The target is the bacterial toxin Doc. Its binding site is a broad surface of helices and loops, where hydrophobic patches lie among charged side chains.

Target sequence: MGDIDFLSTGDVLFAHRDQIERYGGDPGVRDIELLESAIAQPEATFNGQLLHAFPFEMAAAYLYHLVQNHPFVDGNKRTGAVAGLLFLDLNGIAINAPAGSLYDMTIAVANGHMRKPKVAEFFRAHAVAT

The starting minibinder has 63 residues: MRSFRLSDRFIVHIDDDGDSWIEANGDVYPIASDPQAARDSKAPNDAGLVRDVEAAREHVRSR

Modelled complex:
Amino acid sequence: MGDIDFLSTGDVLFAHRDQIERYGGDPGVRDIELLESAIAQPEATFNGQLLHAFPFEMAAAYLYHLVQNHPFVDGNKRTGAVAGLLFLDLNGIAINAPAGSLYDMTIAVANGHMRKPKVAEFFRAHAVAT
Amino acid sequence: MRSFRLSDRFIVHIDDDGDSWIEANGDVYPIASDPQAARDSKAPNDAGLVRDVEAAREHVRSR
Repeated sequence: MGDIDFLSTGDVLFAHRDQIERYGGDPGVRDIELLESAIAQPEATFNGQLLHAFPFEMAAAYLYHLVQNHPFVDGNKRTGAVAGLLFLDLNGIAINAPAGSLYDMTIAVANGHMRKPKVAEFFRAHAVAT
Repeated sequence: MRSFRLSDRFIVHIDDDGDSWIEANGDVYPIASDPQAARDSKAPNDAGLVRDVEAAREHVRSR
């Protein structure tokens, strides 16, 4: 398990700009440090051990921390969802979930009603290998 | 203009008027002048997510 495809800052910036271009909103980065902090979470270690299990806890960390850190003026929910799904996709996993359920999950995270372990459970429950 | 490489992946530019932006992989991304700005007016669009992820994957694979 040596080659996990983590997202770079540029990957997330592209995804954010693409979401703004497609669906509207202010394109500005609000807080660069909060952006970097969110993107670093899936790779975080303690005593040389990853804090988040590959792949679903890592994907959940992307979604959760981008939504909660609010590093963009607009599009944090959209970008968080895309980032979580992109991470899984780069690592060979697609999500096949009921219509509207990704929307509901992301809203629940934004409102403080859904925590990282539950996001990981959602991704695991709907994962399909690609 | 002042430029700061904050990582090996991107640079922050600040011009003499105080406007700033990020440069990454040959693209530029604006930095908001008001760090307290918060809108987040829209949730993810489930119908388009597959296409949106595919576009982002193609960007990653081309970098």

Every structure and outcome here is a model's prediction, not an experimental result. Each trial changes the working design, meaning the best binder so far.

Trial 1. What does changing alanine 43 to leucine do to the interaction with the target?

Result: Nothing notable; the predicted interaction holds. In this binder loop, alanine touches target Tyr103 and Ile107. Leucine keeps the first and trades the second for Lys77, Arg78 and Thr106. The wider reach brings no clear benefit, so alanine stays.

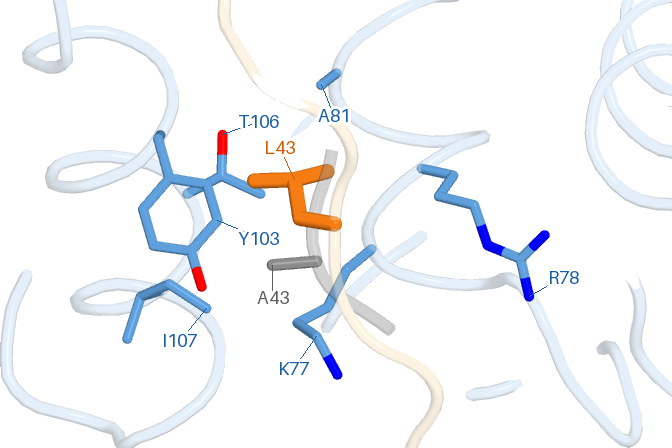
Alanine 43 (gray, old) to leucine (orange, new), with target residues in blue, including Lys77, Arg78 and Tyr103. In every panel, a dashed line is a polar contact in that particular model; some don't hold up in repeat predictions, and the text doesn't count them.

Trial 2. Does changing alanine 43 to glutamate and aspartate 52 to tyrosine give tighter modelled binding than the working design?

Result: No; predicted binding is far weaker. On the binder's helix, Asp52 hydrogen-bonds to target Gln19 and Tyr23 and forms a salt bridge with Arg22. Tyrosine probably disrupts this network, but the variant cannot be placed reliably, and the glutamate may share the blame.

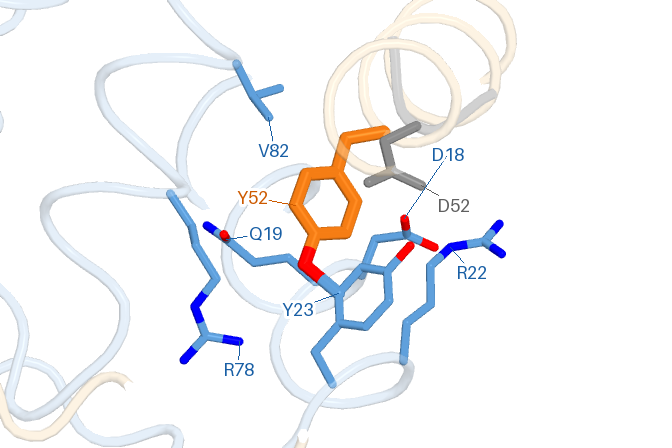
Aspartate 52 to tyrosine, with target Gln19, Arg22 and Tyr23.

Trial 3. Which is predicted to bind more tightly, the working design or its arginine 9 to aspartate variant?

Result: The working design, by prediction. Its loop arginine only grazes target Leu7 and Ser8. The variant's placement is uncertain, so contacts cannot explain the cost of reversing this charge.

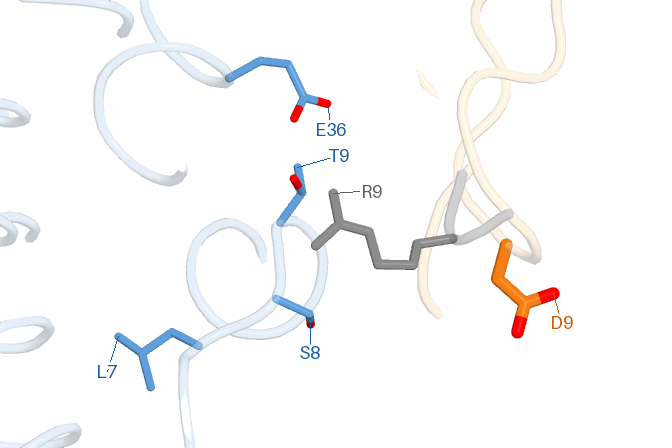
Arginine 9 to aspartate, with target Leu7, Ser8 and Thr9.

Trial 4. Does changing arginine 9 to aspartate, valine 28 to arginine and valine 50 to methionine impair binding?

Result: No, predicted binding improves, and all three enter the working design. On a binder strand, Arg28 hydrogen-bonds through its backbone to target Arg17, which valine only brushed. On the helix, Met50 reaches target Leu85, where valine had no lasting contact. Binder Asp9 has no stable partner and hurts alone, so the gain probably involves one or both of the others.

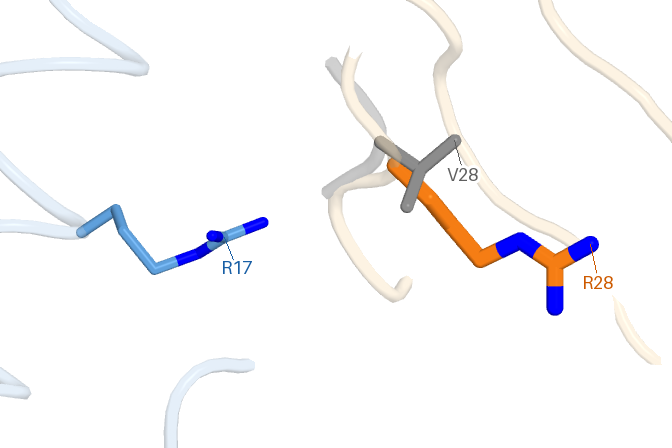
Valine 28 to arginine, with target Arg17.

Trial 5. Is changing proline 35 to glutamate and valine 53 to lysine an upgrade or a downgrade for binding?

Result: A predicted downgrade. Glutamate loses the loop proline's backbone hydrogen bond to target Arg30. On the helix, lysine gains a salt bridge to target Asp89 but gives up valine's contact with Val82. Placing a charge against target Leu85 and Leu86 may cost more than the bridge repays.

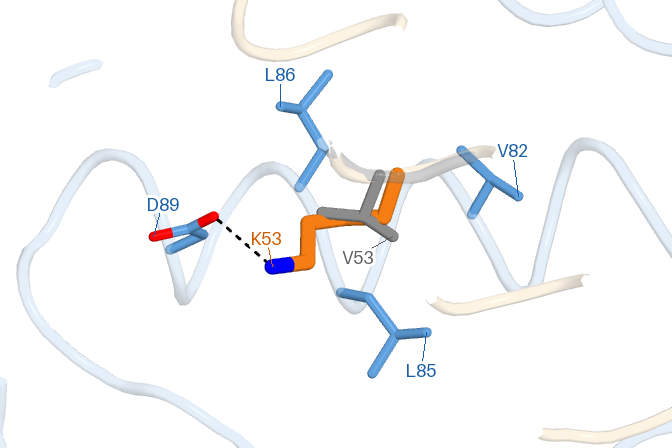
Valine 53 to lysine, with target Val82, Leu85, Leu86 and Asp89.

Trial 6. Is binding increased, decreased or unchanged by proline 35 to glutamine, alanine 43 to tryptophan and histidine 59 to glutamate?

Result: Decreased, in the model. Tryptophan spreads beyond alanine's partner, target Tyr103, onto residues including Lys77 and Leu102, while glutamate keeps histidine's contact with target Phe14. Replacing the proline again removes the bond to target Arg30, a possible common cause.

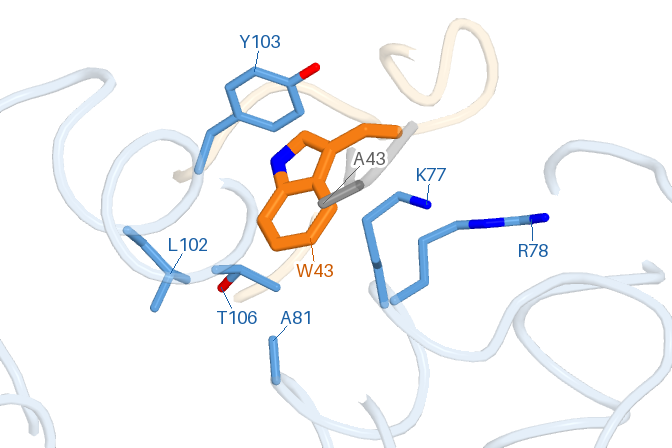
Alanine 43 to tryptophan, with target Lys77, Leu102 and Tyr103.

Trial 7. What does valine 53 to phenylalanine do to the interaction?

Result: It loosens the predicted interaction. The ring keeps valine's contacts with target Val82, Leu85 and Leu86 but loses Asp89, and binder Asn25 lets go of target Gly10. The extra bulk may alter how the binder sits.

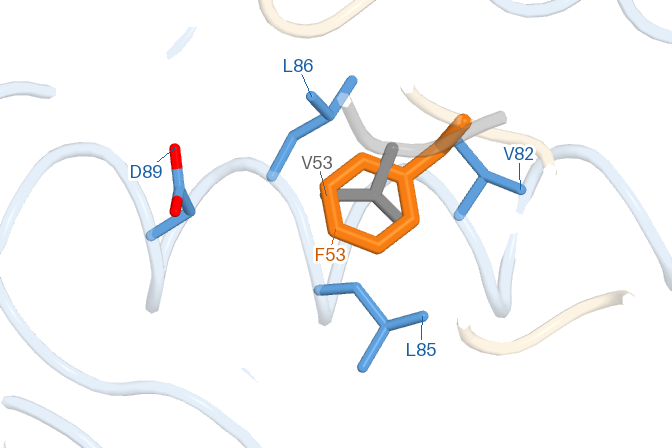
Valine 53 to phenylalanine, with target Val82, Leu85, Leu86 and Asp89.

Trial 8. With alanine 43 to leucine and asparagine 45 to proline, is the binder expected to hold more tightly than the working design?

Result: Yes, predicted binding is far tighter, and both changes are kept. Where alanine touched only target Tyr103, leucine also meets Lys77, Arg78 and Ile107. Proline, replacing an asparagine with no stable partner, merely skims Tyr103. It may stiffen the loop in a shape that suits leucine, which was neutral alone earlier, but proline's own effect is not isolated.

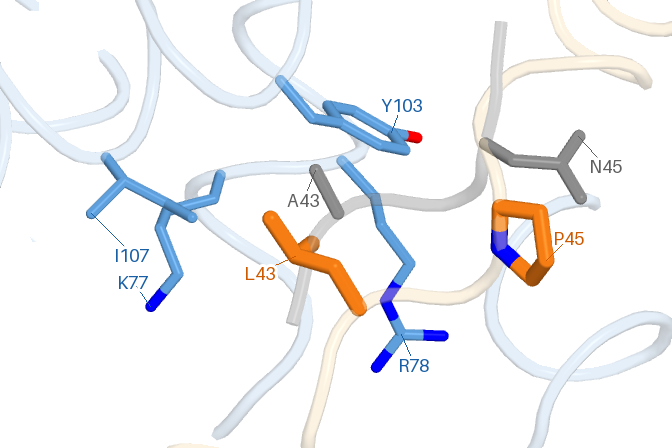
Alanine 43 to leucine and asparagine 45 to proline, with target Lys77, Arg78, Tyr103 and Ile107.

Trial 9. Compare the phenylalanine 10 to alanine variant with the working design: which has the tighter computed binding?

Result: The variant is predicted to bind more tightly, and becomes the working design. This strand position loses target Ile32 and Glu36 but keeps Thr9. Meanwhile binder Phe4 reaches target Ile32, and binder Ser7 and Asp9 gain hydrogen bonds to target Thr9 and Ser8, respectively. Removing the ring seems to let its neighbors settle closer.

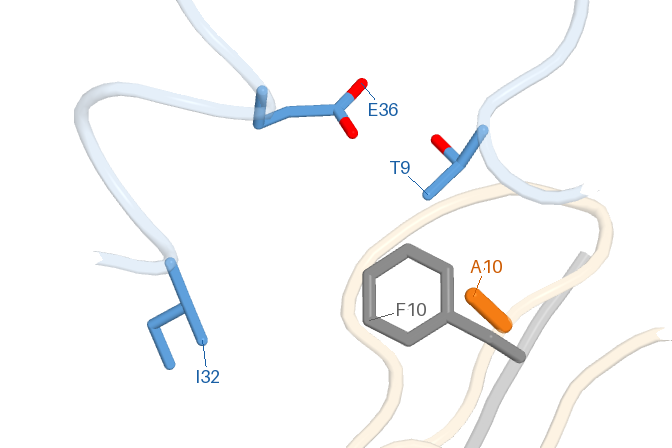
Phenylalanine 10 to alanine, with target Thr9, Ile32 and Glu36.

Trial 10. Do isoleucine 22 to valine, proline 30 to leucine and histidine 59 to tyrosine together impair binding?

Result: Yes, severely, in the model, and the binder shifts position. Valine loses isoleucine's hydrophobic contacts with target Leu13, Val29 and Ile32. Leucine abandons proline's backbone pairing with Val29 and lands by target Arg78 and Tyr103. Tyrosine still touches target Phe14, suggesting that the two strand changes matter more.

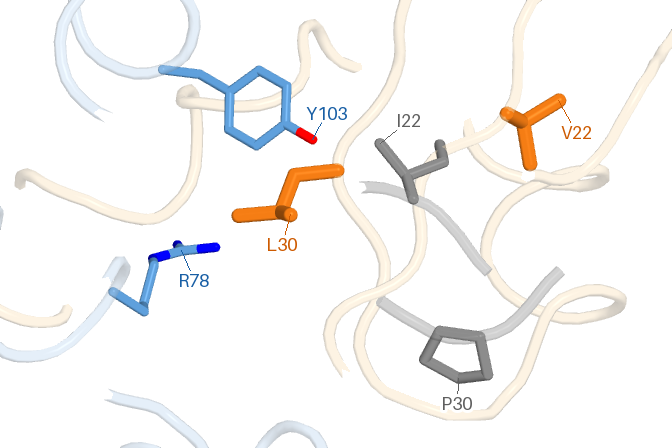
Proline 30 to leucine and isoleucine 22 to valine, with the old binder overlaid on the new pose and target Arg78 and Tyr103 shown.

Trial 11. For binding, is serine 41 to aspartate an upgrade or a downgrade?

Result: A computed downgrade. This loop serine hydrogen-bonds to target Asp74 through both backbone and side chain. Aspartate loses both bonds and only grazes target Lys77, plausibly because Asp74 repels another negative charge.

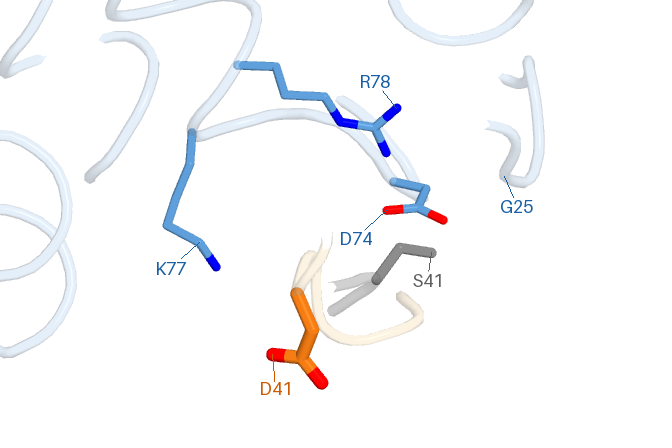
Serine 41 to aspartate, with target Asp74 and Lys77.

Trial 12. Do arginine 39 to leucine, serine 41 to histidine and aspartate 46 to histidine leave binding increased, decreased or unchanged?

Result: Predicted binding is sharply decreased. Each loop position loses hydrogen bonding: 39 to the backbone of target Val73, 41 to target Asp74, and 46 to the backbone of target Gly100. The remaining contacts apparently cannot compensate, though each change's share is unknown.

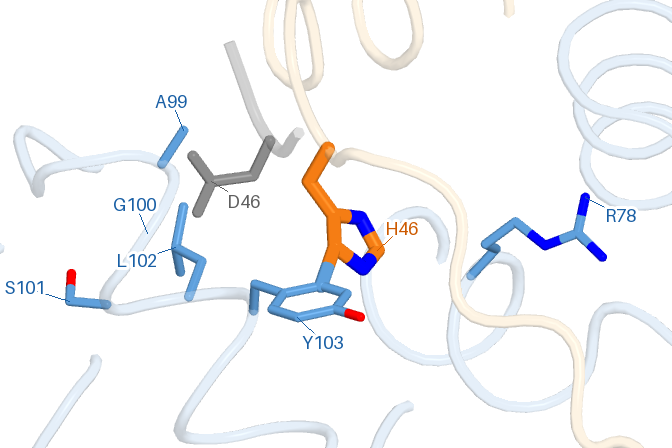
Aspartate 46 to histidine, with target Gly100 and Tyr103.

Trial 13. How does aspartate 9 to serine affect the interaction?

Result: The modelled interaction holds, and aspartate stays. Serine loses the hydrogen bond to target Ser8 but preserves those to the backbone of Thr9 and Gly10. A small polar side chain appears sufficient here, charged or not.

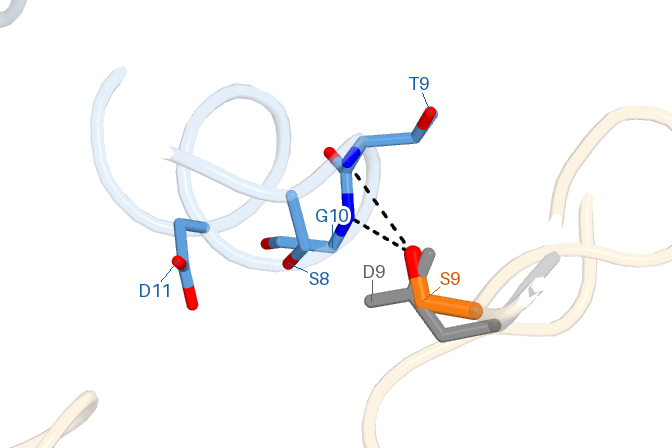
Aspartate 9 to serine, with target Ser8, Thr9 and Gly10.

Trial 14. Is the variant with tyrosine 29 to threonine and alanine 56 to leucine predicted to bind more tightly than the working design?

Result: No; binding is expected to be much weaker. On the strand, threonine loses tyrosine's packing against target Leu13 and Arg17. On the helix, leucine adds target Ala15 and Asp18 to alanine's partners, Phe14 and Leu86. Lost aromatic packing, crowding beneath the helix, or both could be responsible.

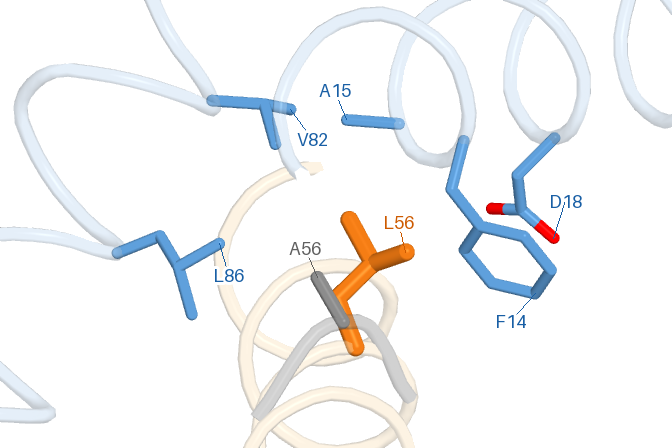
Alanine 56 to leucine, with target Phe14, Ala15, Asp18 and Leu86.

Trial 15. Which is expected to bind more tightly, the working design or a variant with aspartate 27 to threonine, serine 41 to asparagine and leucine 49 to phenylalanine?

Result: The working design, by a wide predicted margin. Threonine forfeits the strand's salt bridge to target Arg17, and asparagine bonds to the backbone of target Gly75 and Asn76 instead of Asp74. On the helix, phenylalanine exchanges target Tyr103 for Ala81 and Val82. Any of these could contribute.

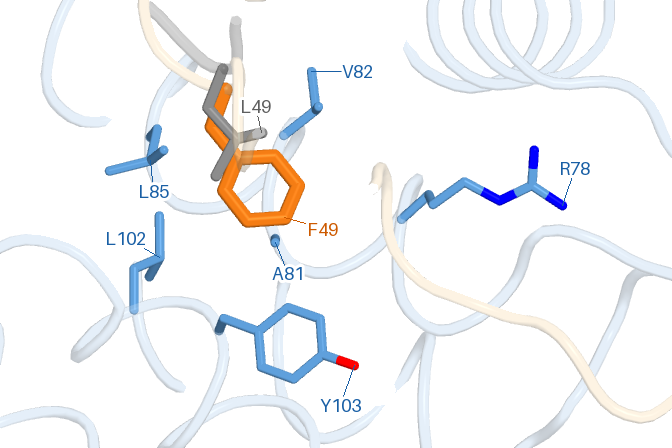
Leucine 49 to phenylalanine, with target Ala81, Val82 and Tyr103.

Trial 16. Does lysine 42 to serine impair binding?

Result: Yes, computed binding is impaired. The loop lysine has no persistent partner, whereas serine gains a hydrogen bond to target Tyr103. The contacts do not explain this loss.

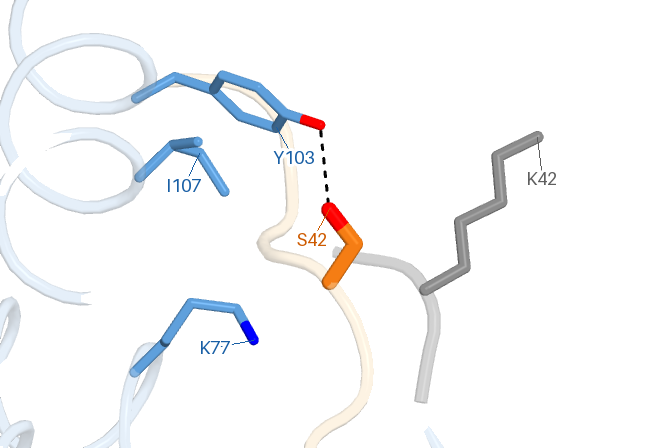
Lysine 42 to serine, with target Lys77, Tyr103 and Ile107.

Trial 17. Is combining aspartate 27 to alanine, isoleucine 31 to valine and proline 45 to isoleucine an upgrade or a downgrade?

Result: A large predicted downgrade. Valine preserves isoleucine's contact with target Ile32, but alanine cannot form the salt bridge to target Arg17. Binder positions 44, 45, 46 and 49 all lose touch with target Tyr103, which fits, without proving, a role for proline in shaping the loop.

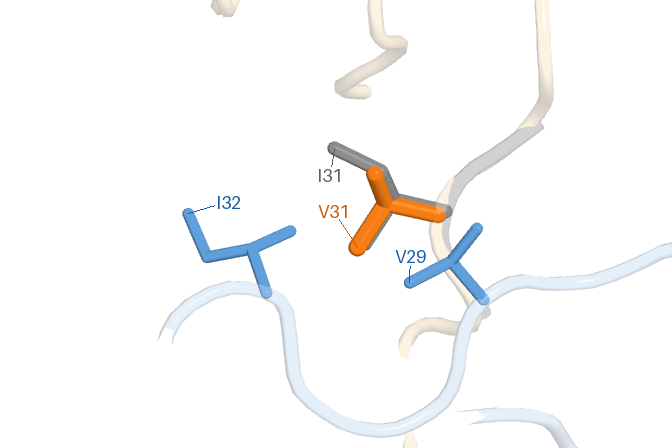
Isoleucine 31 to valine, with target Val29 and Ile32.

Trial 18. Is binding increased, decreased or unchanged after leucine 6 to tyrosine, isoleucine 31 to leucine and leucine 49 to phenylalanine?

Result: Greatly decreased, by prediction. Tyrosine retains the strand's contacts with target Ile32 and Glu36, but binder position 31 moves from target Ile32 to Val29. Phenylalanine gains target Ala81 and Val82 while losing Leu85 and Tyr103. Its presence in another large loss suggests a poor fit, although it is not tested alone.

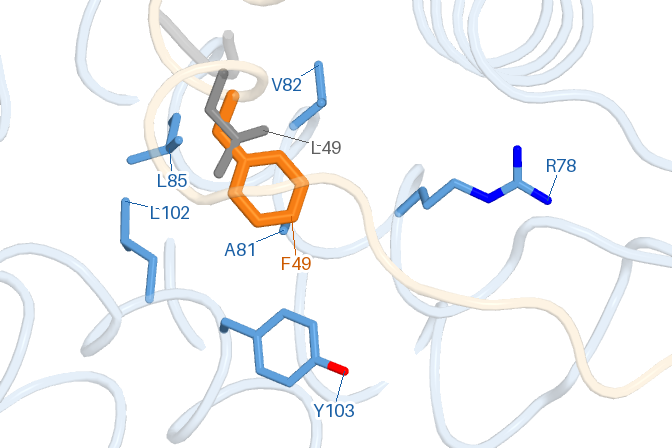
Leucine 49 to phenylalanine, with target Val82, Leu85 and Tyr103.

The best design overall comes from trial 9 and is predicted to bind far better than the start. It carries arginine 9 to aspartate, phenylalanine 10 to alanine, valine 28 to arginine, alanine 43 to leucine, asparagine 45 to proline and valine 50 to methionine.

Final sequence: MRSFRLSDDAIVHIDDDGDSWIEANGDRYPIASDPQAARDSKLPPDAGLMRDVEAAREHVRSR

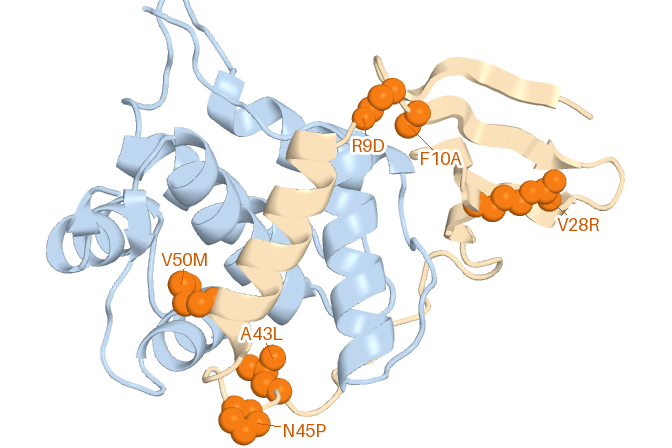
The final complex, with the target pale blue, the binder pale orange and side chains that differ from the start as orange spheres.

Along the binder's strands, the predictions favor hydrophobic Ile22 and aromatic Tyr29 against target Leu13, an acidic residue at 27 facing target Arg17, and Pro30 pairing with the target backbone. They favor a small residue at 10, beside a small polar one at 9. In the binder's loops, they favor Pro35, Lys42, hydrogen bonds from Arg39, Ser41 and Asp46, and Leu43 together with Pro45 near target Tyr103. On its helix, they favor nonaromatic Leu49, Met50, Val53 and Ala56 over the hydrophobic patch around target Leu85 and Leu86, with binder Asp52 meeting target Arg22.

The clearest things to avoid are phenylalanine at binder position 10 or 53, a negative charge at 41 and serine at 42. Combined changes argue more tentatively against extra bulk at 49 or 56, a charge at 53, and giving up the salt bridges at 27 and 52.